Researcher: The target is a bacterial helix-turn-helix protein of the XRE-like family.

Its sequence is MNDNNFIEELKQKREEYGVTQTRLAVACGISRTYFNQIENGIAFPSAELKQTIEKQIERFNPQEPLFLLIDYFRVRFPTTDAAKRVPREP

The starting minibinder is SELREYERIRAAFEEKIEDYEEIIREFRALLARMEAEGASPEEIREVREAIRETIEEHNSLVRRLRGFEAQFRRLMRERHHQ

Backbone model:
Amino acid sequence: MNDNNFIEELKQKREEYGVTQTRLAVACGISRTYFNQIENGIAFPSAELKQTIEKQIERFNPQEPLFLLIDYFRVRFPTTDAAKRVPREP
Amino acid sequence: SELREYERIRAAFEEKIEDYEEIIREFRALLARMEAEGASPEEIREVREAIRETIEEHNSLVRRLRGFEAQFRRLMRERHHQ
């Protein structure tokens, strides 16, 4: 993966998972400043560091339990979607 | 079944909660080493901030799980009263 593709994917995942630069930098064993330089294309990480970043960011992925919970309540407590069965005014 | 679905959701939350607990332990071990080795105040502050933020996420997941468990118990009681 070239550096531009790595940076773009990194930014997207970090935003999606809601993990700060500080938390991820600490998990990777580097400073927040250096992490920021990587994301801005100023610093160029080794292949080993790229692998570390990719491994560590997935530890902060919160999506599975949250999706399961949301889906559970949508199925069991349908609200406005039940309006198809009962007439409704705005 | 509803119980099987409930246990699946609990398991997913517990796994992520355990993941965050492991991360917190790792960060605390790192902080202890940095303090023993005389790391700069800024480096120590960053690790403390990372710990605080991870604890906040951990506690948010725990609260969501406890709320879900309470809601499930209420749903089960309501069905037994019907």

Where do they meet?

Modeller: The binder's two helices cover a mostly helical site spanning target Thr20 to Ala27 and Arg59 to Arg76. Every structure and effect here is predicted, with no binding measurements involved.

Researcher: Take binder mutations Arg8Ala, Glu57Gln, Gly67Ala and Gln71Glu. Arg8 grazes target Leu68, Glu57 meets Arg23, Gln71 meets Phe73, and Gly67 has no regular partner.

Modeller: This variant is predicted to be very damaging. No reliable complex emerges, leaving the cause unclear.

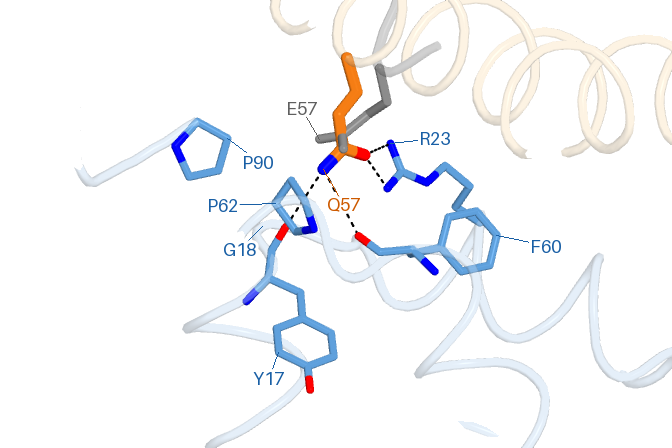
Glu57Gln near target Arg23 and Phe60, with the old side chain gray, the new orange and target residues blue. Here and below, any dashes link polar atoms that lie close in one sampled model; the discussion ignores those that don't recur across predictions.

Researcher: What about Glu49Ile and Glu53Lys? Glu49 touches target Thr22, while Glu53 hydrogen-bonds to Thr20 and has a backbone hydrogen bond with Arg23.

Modeller: Binding is far less likely by the model, which cannot place the binder reliably. Lysine may be unwelcome beside the positive Arg23.

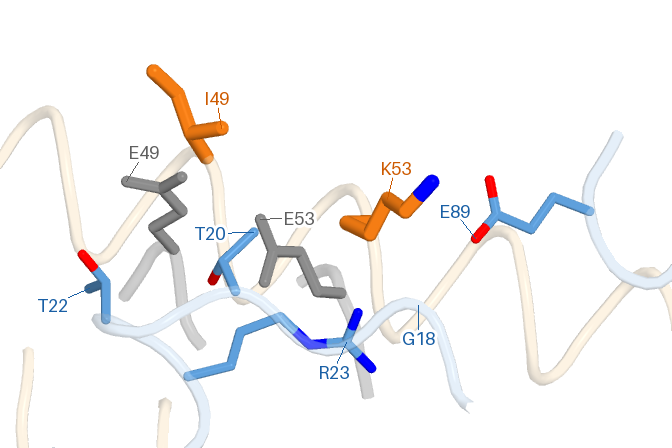
Glu53Lys and Glu49Ile near target Thr20, Thr22 and Arg23.

Researcher: And Glu2Ala with Glu57His? Glu2 forms a salt bridge with target Arg76, and Glu57 lies against Arg23.

Modeller: Expect a much weaker binder. It sits differently, with Ala2 against target Phe77 and His57 hydrogen-bonded to Glu64. Losing the salt bridge may free it to shift.

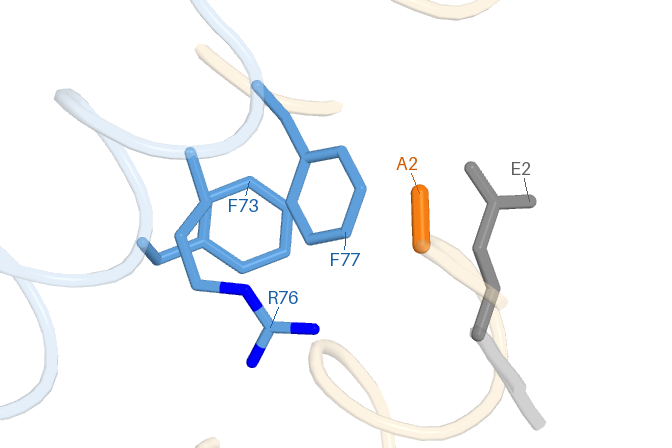
Glu2Ala near target Arg76 and Phe77.

Researcher: Ala12Leu and Thr54Trp? Ala12 rests on target Pro65, and Thr54 brushes Arg23 and Phe60.

Modeller: The pair is predicted to be severely damaging. The binding arrangement is uncertain, and either larger side chain might crowd the interface.

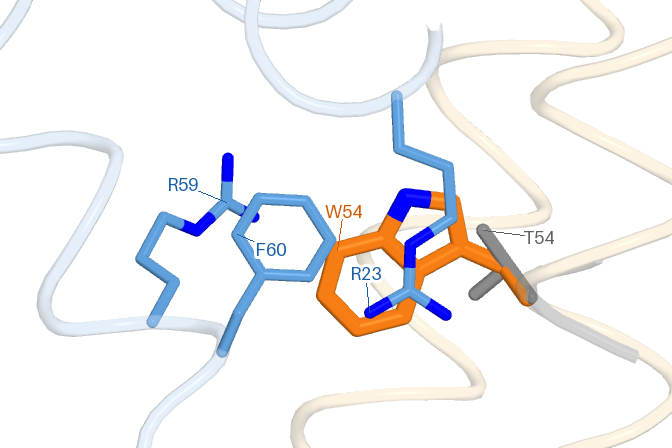
Thr54Trp, overlaid on the earlier complex, near target Arg23 and Phe60.

Researcher: Consider Glu5Asp, Lys16His, Ile23Val and Glu46Met. Glu5 touches target Tyr72, Lys16 hydrogen-bonds to the Arg59 and Asn61 backbone, Ile23 contacts Arg59 and Phe60, and Glu46 meets Thr22.

Modeller: By the model, this is much less likely to bind. Without a dependable structure, no mutation can be singled out.

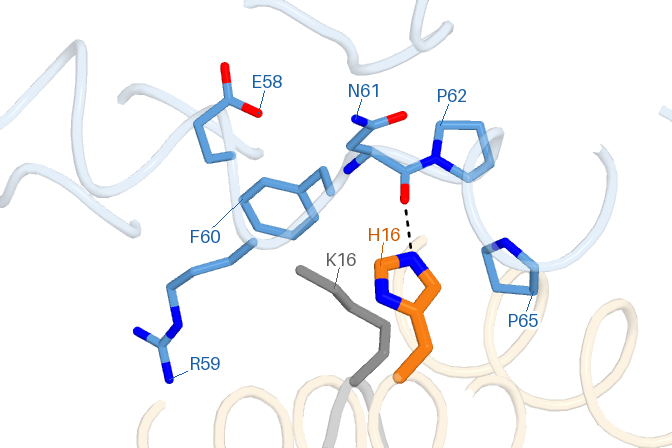
Lys16His near target Arg59 and Asn61.

Researcher: What if Glu5Pro and Lys16Ile replace that Tyr72 contact and that backbone-bonding lysine?

Modeller: A far weaker binder is expected. Pro5 still meets target Tyr72, but Ile16 only skims Asn61, Pro62 and Pro65. Isoleucine's side chain cannot hydrogen-bond, and proline may also disturb the helix.

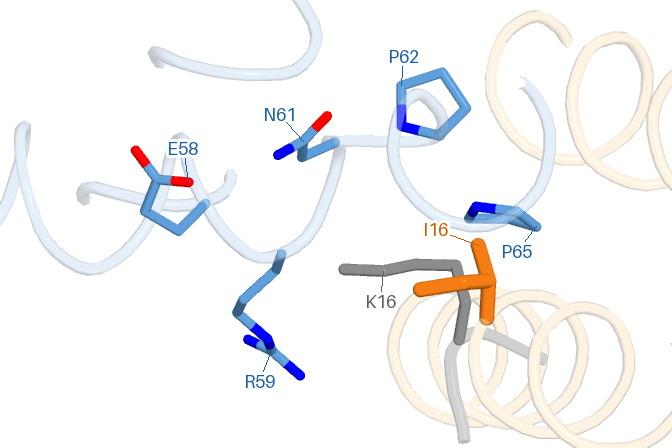
Lys16Ile near target Asn61, Pro62 and Pro65.

Researcher: How about Glu5Lys, Val47Ile, Glu57Lys and Phe72Ala? Binder Glu5 and Phe72 touch target Tyr72, Val47 touches Val26, and Glu57 touches Arg23.

Modeller: These are predicted to be highly damaging, and yield no trustworthy complex. Added positive charge near target arginines, or the lost aromatic ring, could be responsible.

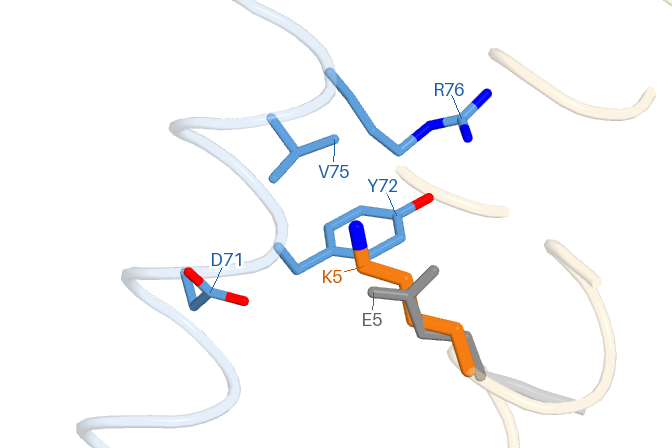
Glu5Lys, overlaid on the earlier complex, near target Tyr72 and Arg76.

Researcher: Ile9Val and Gln71Ile? Ile9 sits against target Leu68 and Tyr72, and Gln71 against Phe73.

Modeller: This is predicted to be advantageous and becomes the best design so far. Val9 keeps those partners and adds target Leu69, while Ile71 stays on Phe73. Both plausibly suit this hydrophobic patch, though their contributions cannot be separated.

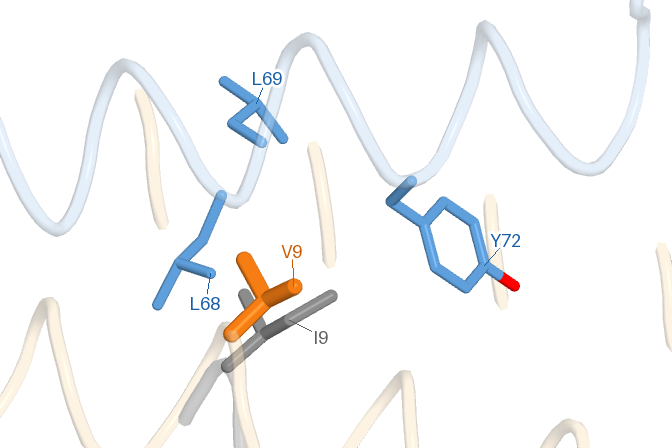
Ile9Val near target Leu68, Leu69 and Tyr72.

Researcher: On that design, take Glu46Asp and Glu57Gln. Glu46 now lightly touches target Thr22, Val26, Ser31 and Arg32, and Glu57 forms a salt bridge with Arg23.

Modeller: They are predicted to be tolerated, with little change, and are not kept. Asp46 rests on target Thr22. Gln57 hydrogen-bonds to Arg23 and the Tyr17 and Gly18 backbone, perhaps offsetting the lost salt bridge.

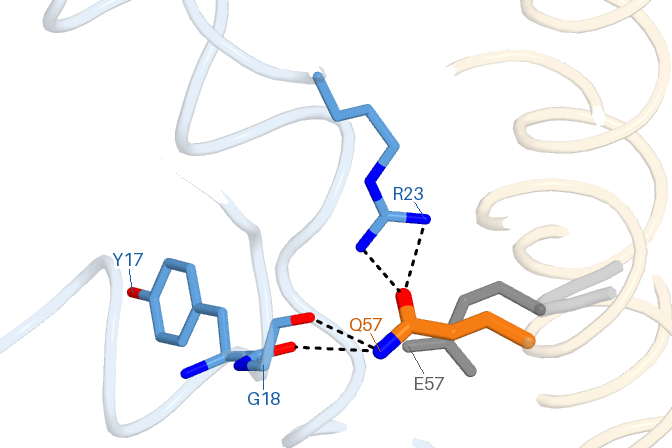
Glu57Gln near target Tyr17, Gly18 and Arg23.

Researcher: Glu2Met and Ala50Gly? Glu2 pairs with target Arg76 and hydrogen-bonds to Tyr72, while Ala50 nestles against Arg23 and Val26.

Modeller: The model makes binding far less likely and settles on no convincing arrangement. Methionine cannot form the salt bridge, and glycine may loosen the helix.

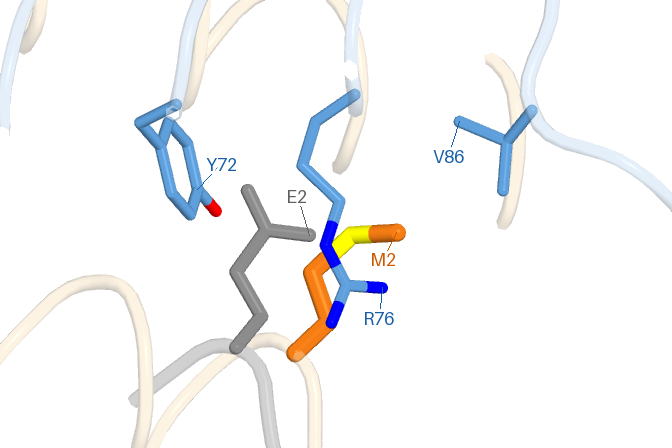
Glu2Met near target Tyr72 and Arg76.

Researcher: Suppose Glu15Arg and Tyr20Leu accompany Glu46Asp and Glu57Gln. Glu15 has no regular partner, and Tyr20 lies on target Phe60, hydrogen-bonding to its backbone. Glu46 skims the Thr22 area, and Glu57 pairs with Arg23.

Modeller: This is expected to be a stronger binder, and all four carry forward in the best design so far. Arg15 gains a salt bridge with target Glu64, Leu20 only brushes Arg59 and Phe60, Asp46 meets Thr22, and Gln57 hydrogen-bonds to Arg23 and the Phe60 backbone. Since the latter two changed little by themselves, the gain probably involves Arg15, Leu20 or both.

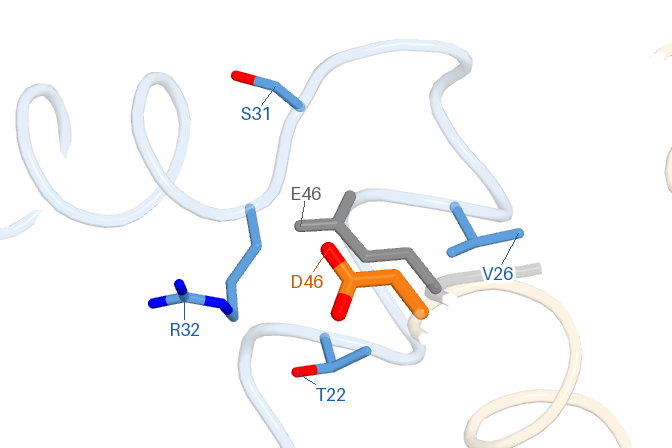
Glu46Asp near target Thr22, Val26, Ser31 and Arg32.

Researcher: What of Tyr6Phe and Arg64Ile? Tyr6 grazes target Tyr72, and Arg64 leans on Leu66.

Modeller: The pair is predicted to be tolerated, without clear gain, so it is left behind. Phe6 still grazes Tyr72, while binder Ile64 and Leu61 meet target Pro90, possibly trading one hydrophobic contact for another.

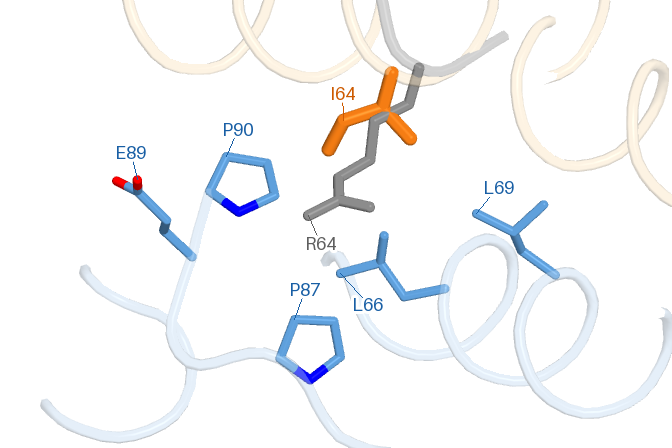
Arg64Ile near target Leu66 and Pro90.

Researcher: Glu2Trp and Ile23Gln? Glu2 pairs with target Arg76, and Ile23 lies against Arg59 and Phe60.

Modeller: The prediction is a much weaker binder. Trp2 touches Arg76 without pairing charges, and Gln23 hydrogen-bonds to the Arg59 backbone but leaves Phe60. Binder Glu53 also loses its backbone bond with target Arg23. New polar contacts from binder Asp19 and Thr54 apparently cannot compensate.

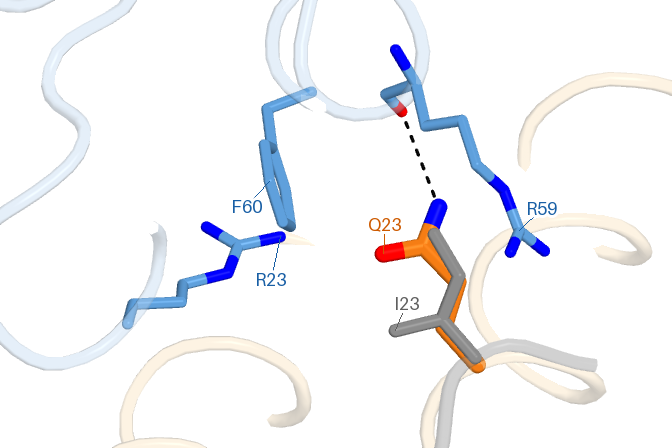
Ile23Gln near target Arg59 and Phe60.

Researcher: And Lys16Ile with Ile23Leu? Lys16 bonds to the target's Arg59 and Asn61 backbone, and Ile23 contacts Arg59 and Phe60.

Modeller: That is predicted to be very damaging. Leu23 keeps its partners, whereas Ile16 rests against target Asn61 and Pro62 without hydrogen bonds, and binder Val9 loses Tyr72. The missing lysine is the likelier cause.

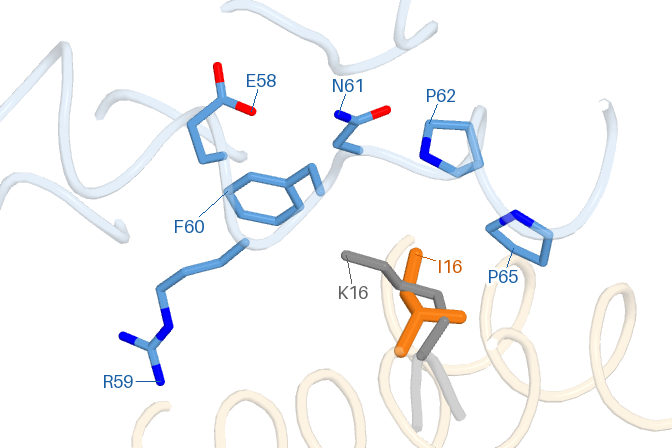
Lys16Ile near target Arg59, Asn61 and Pro62.

Researcher: Arg8Ala and Ala12Glu? Arg8 brushes target Leu68, and Ala12 sits on Pro65.

Modeller: By the model, this is less likely to bind. Ala8 has no lasting contact, and Glu12 touches Leu68 but approaches target Glu64. Repulsion there may explain why binder Arg15 loses its salt bridge.

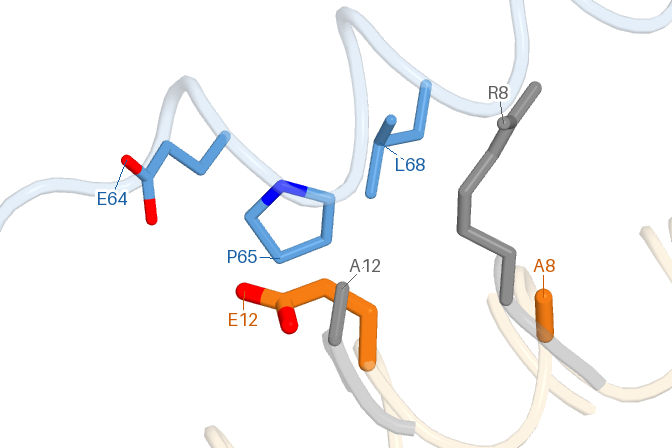
Ala12Glu and Arg8Ala near target Glu64, Pro65 and Leu68.

Researcher: Consider Glu2Pro, Leu20Tyr, Glu49Arg and Glu53Gln. Glu2 pairs with target Arg76, Leu20 skims Arg59 and Phe60, Glu49 touches Thr22, and Glu53 bonds with Thr20 and Arg23.

Modeller: A far weaker binder is expected, with no reliable placement. Removing acidic residues from around an arginine-rich site is a plausible cause.

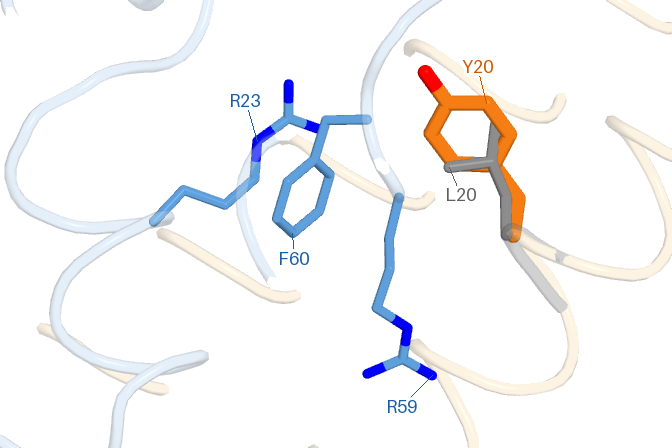
Leu20Tyr, overlaid on the earlier complex, near target Arg59 and Phe60.

Researcher: What about Glu53Gln with Arg64Pro? Glu53 holds target Thr20 and Arg23, and Arg64 touches Leu66.

Modeller: These are predicted to be strongly damaging. Gln53 keeps the Thr20 hydrogen bond but loses Arg23, and Pro64 still touches Leu66. Binder Ala12, Arg15 and Glu49 lose their contacts, suggesting that the lost charge or a proline-distorted helix unsettles the fit.

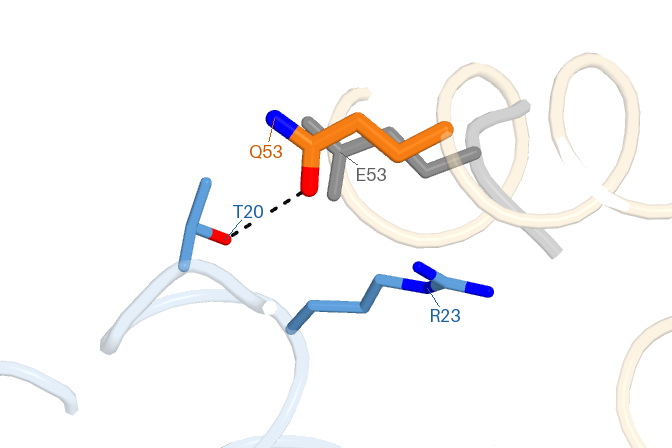
Glu53Gln near target Thr20 and Arg23.

Researcher: Which design is best overall?

Modeller: The one with Ile9Val, Glu15Arg, Tyr20Leu, Glu46Asp, Glu57Gln and Gln71Ile. Its interface is confidently modelled, and it is expected to be a much stronger binder than the start.

Its sequence is SELREYERVRAAFERKIEDLEEIIREFRALLARMEAEGASPEEIRDVREAIRETIEQHNSLVRRLRGFEAIFRRLMRERHHQ

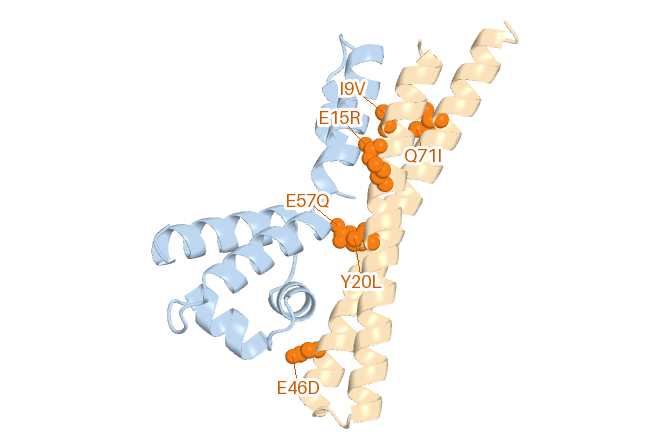
The final complex, with the target pale blue, the binder pale orange and mutated side chains as orange spheres.

Researcher: What does this target want from a binder?

Modeller: The predictions favor hydrophobic binder residues at 9, 13, 68 and 71 over the target surface from Pro65 to Phe73, with Ile23 against Phe60 and Phe27, Val47 and Ala50 against Val26. Around these, they favor acidic Glu2 and Glu26 facing target Arg76 and Arg59, basic Arg15 facing Glu64, Lys16 donating hydrogen bonds to the target backbone, and Glu53 beside Thr20 and Arg23. Positions 46 and 57 accept some polar substitutions.

They disfavor replacing binder Glu2, Lys16 or Glu53, enlarging or charging Ala12, and putting proline or glycine into the helices. Since mutations always come in groups here, each single-position preference remains an inference.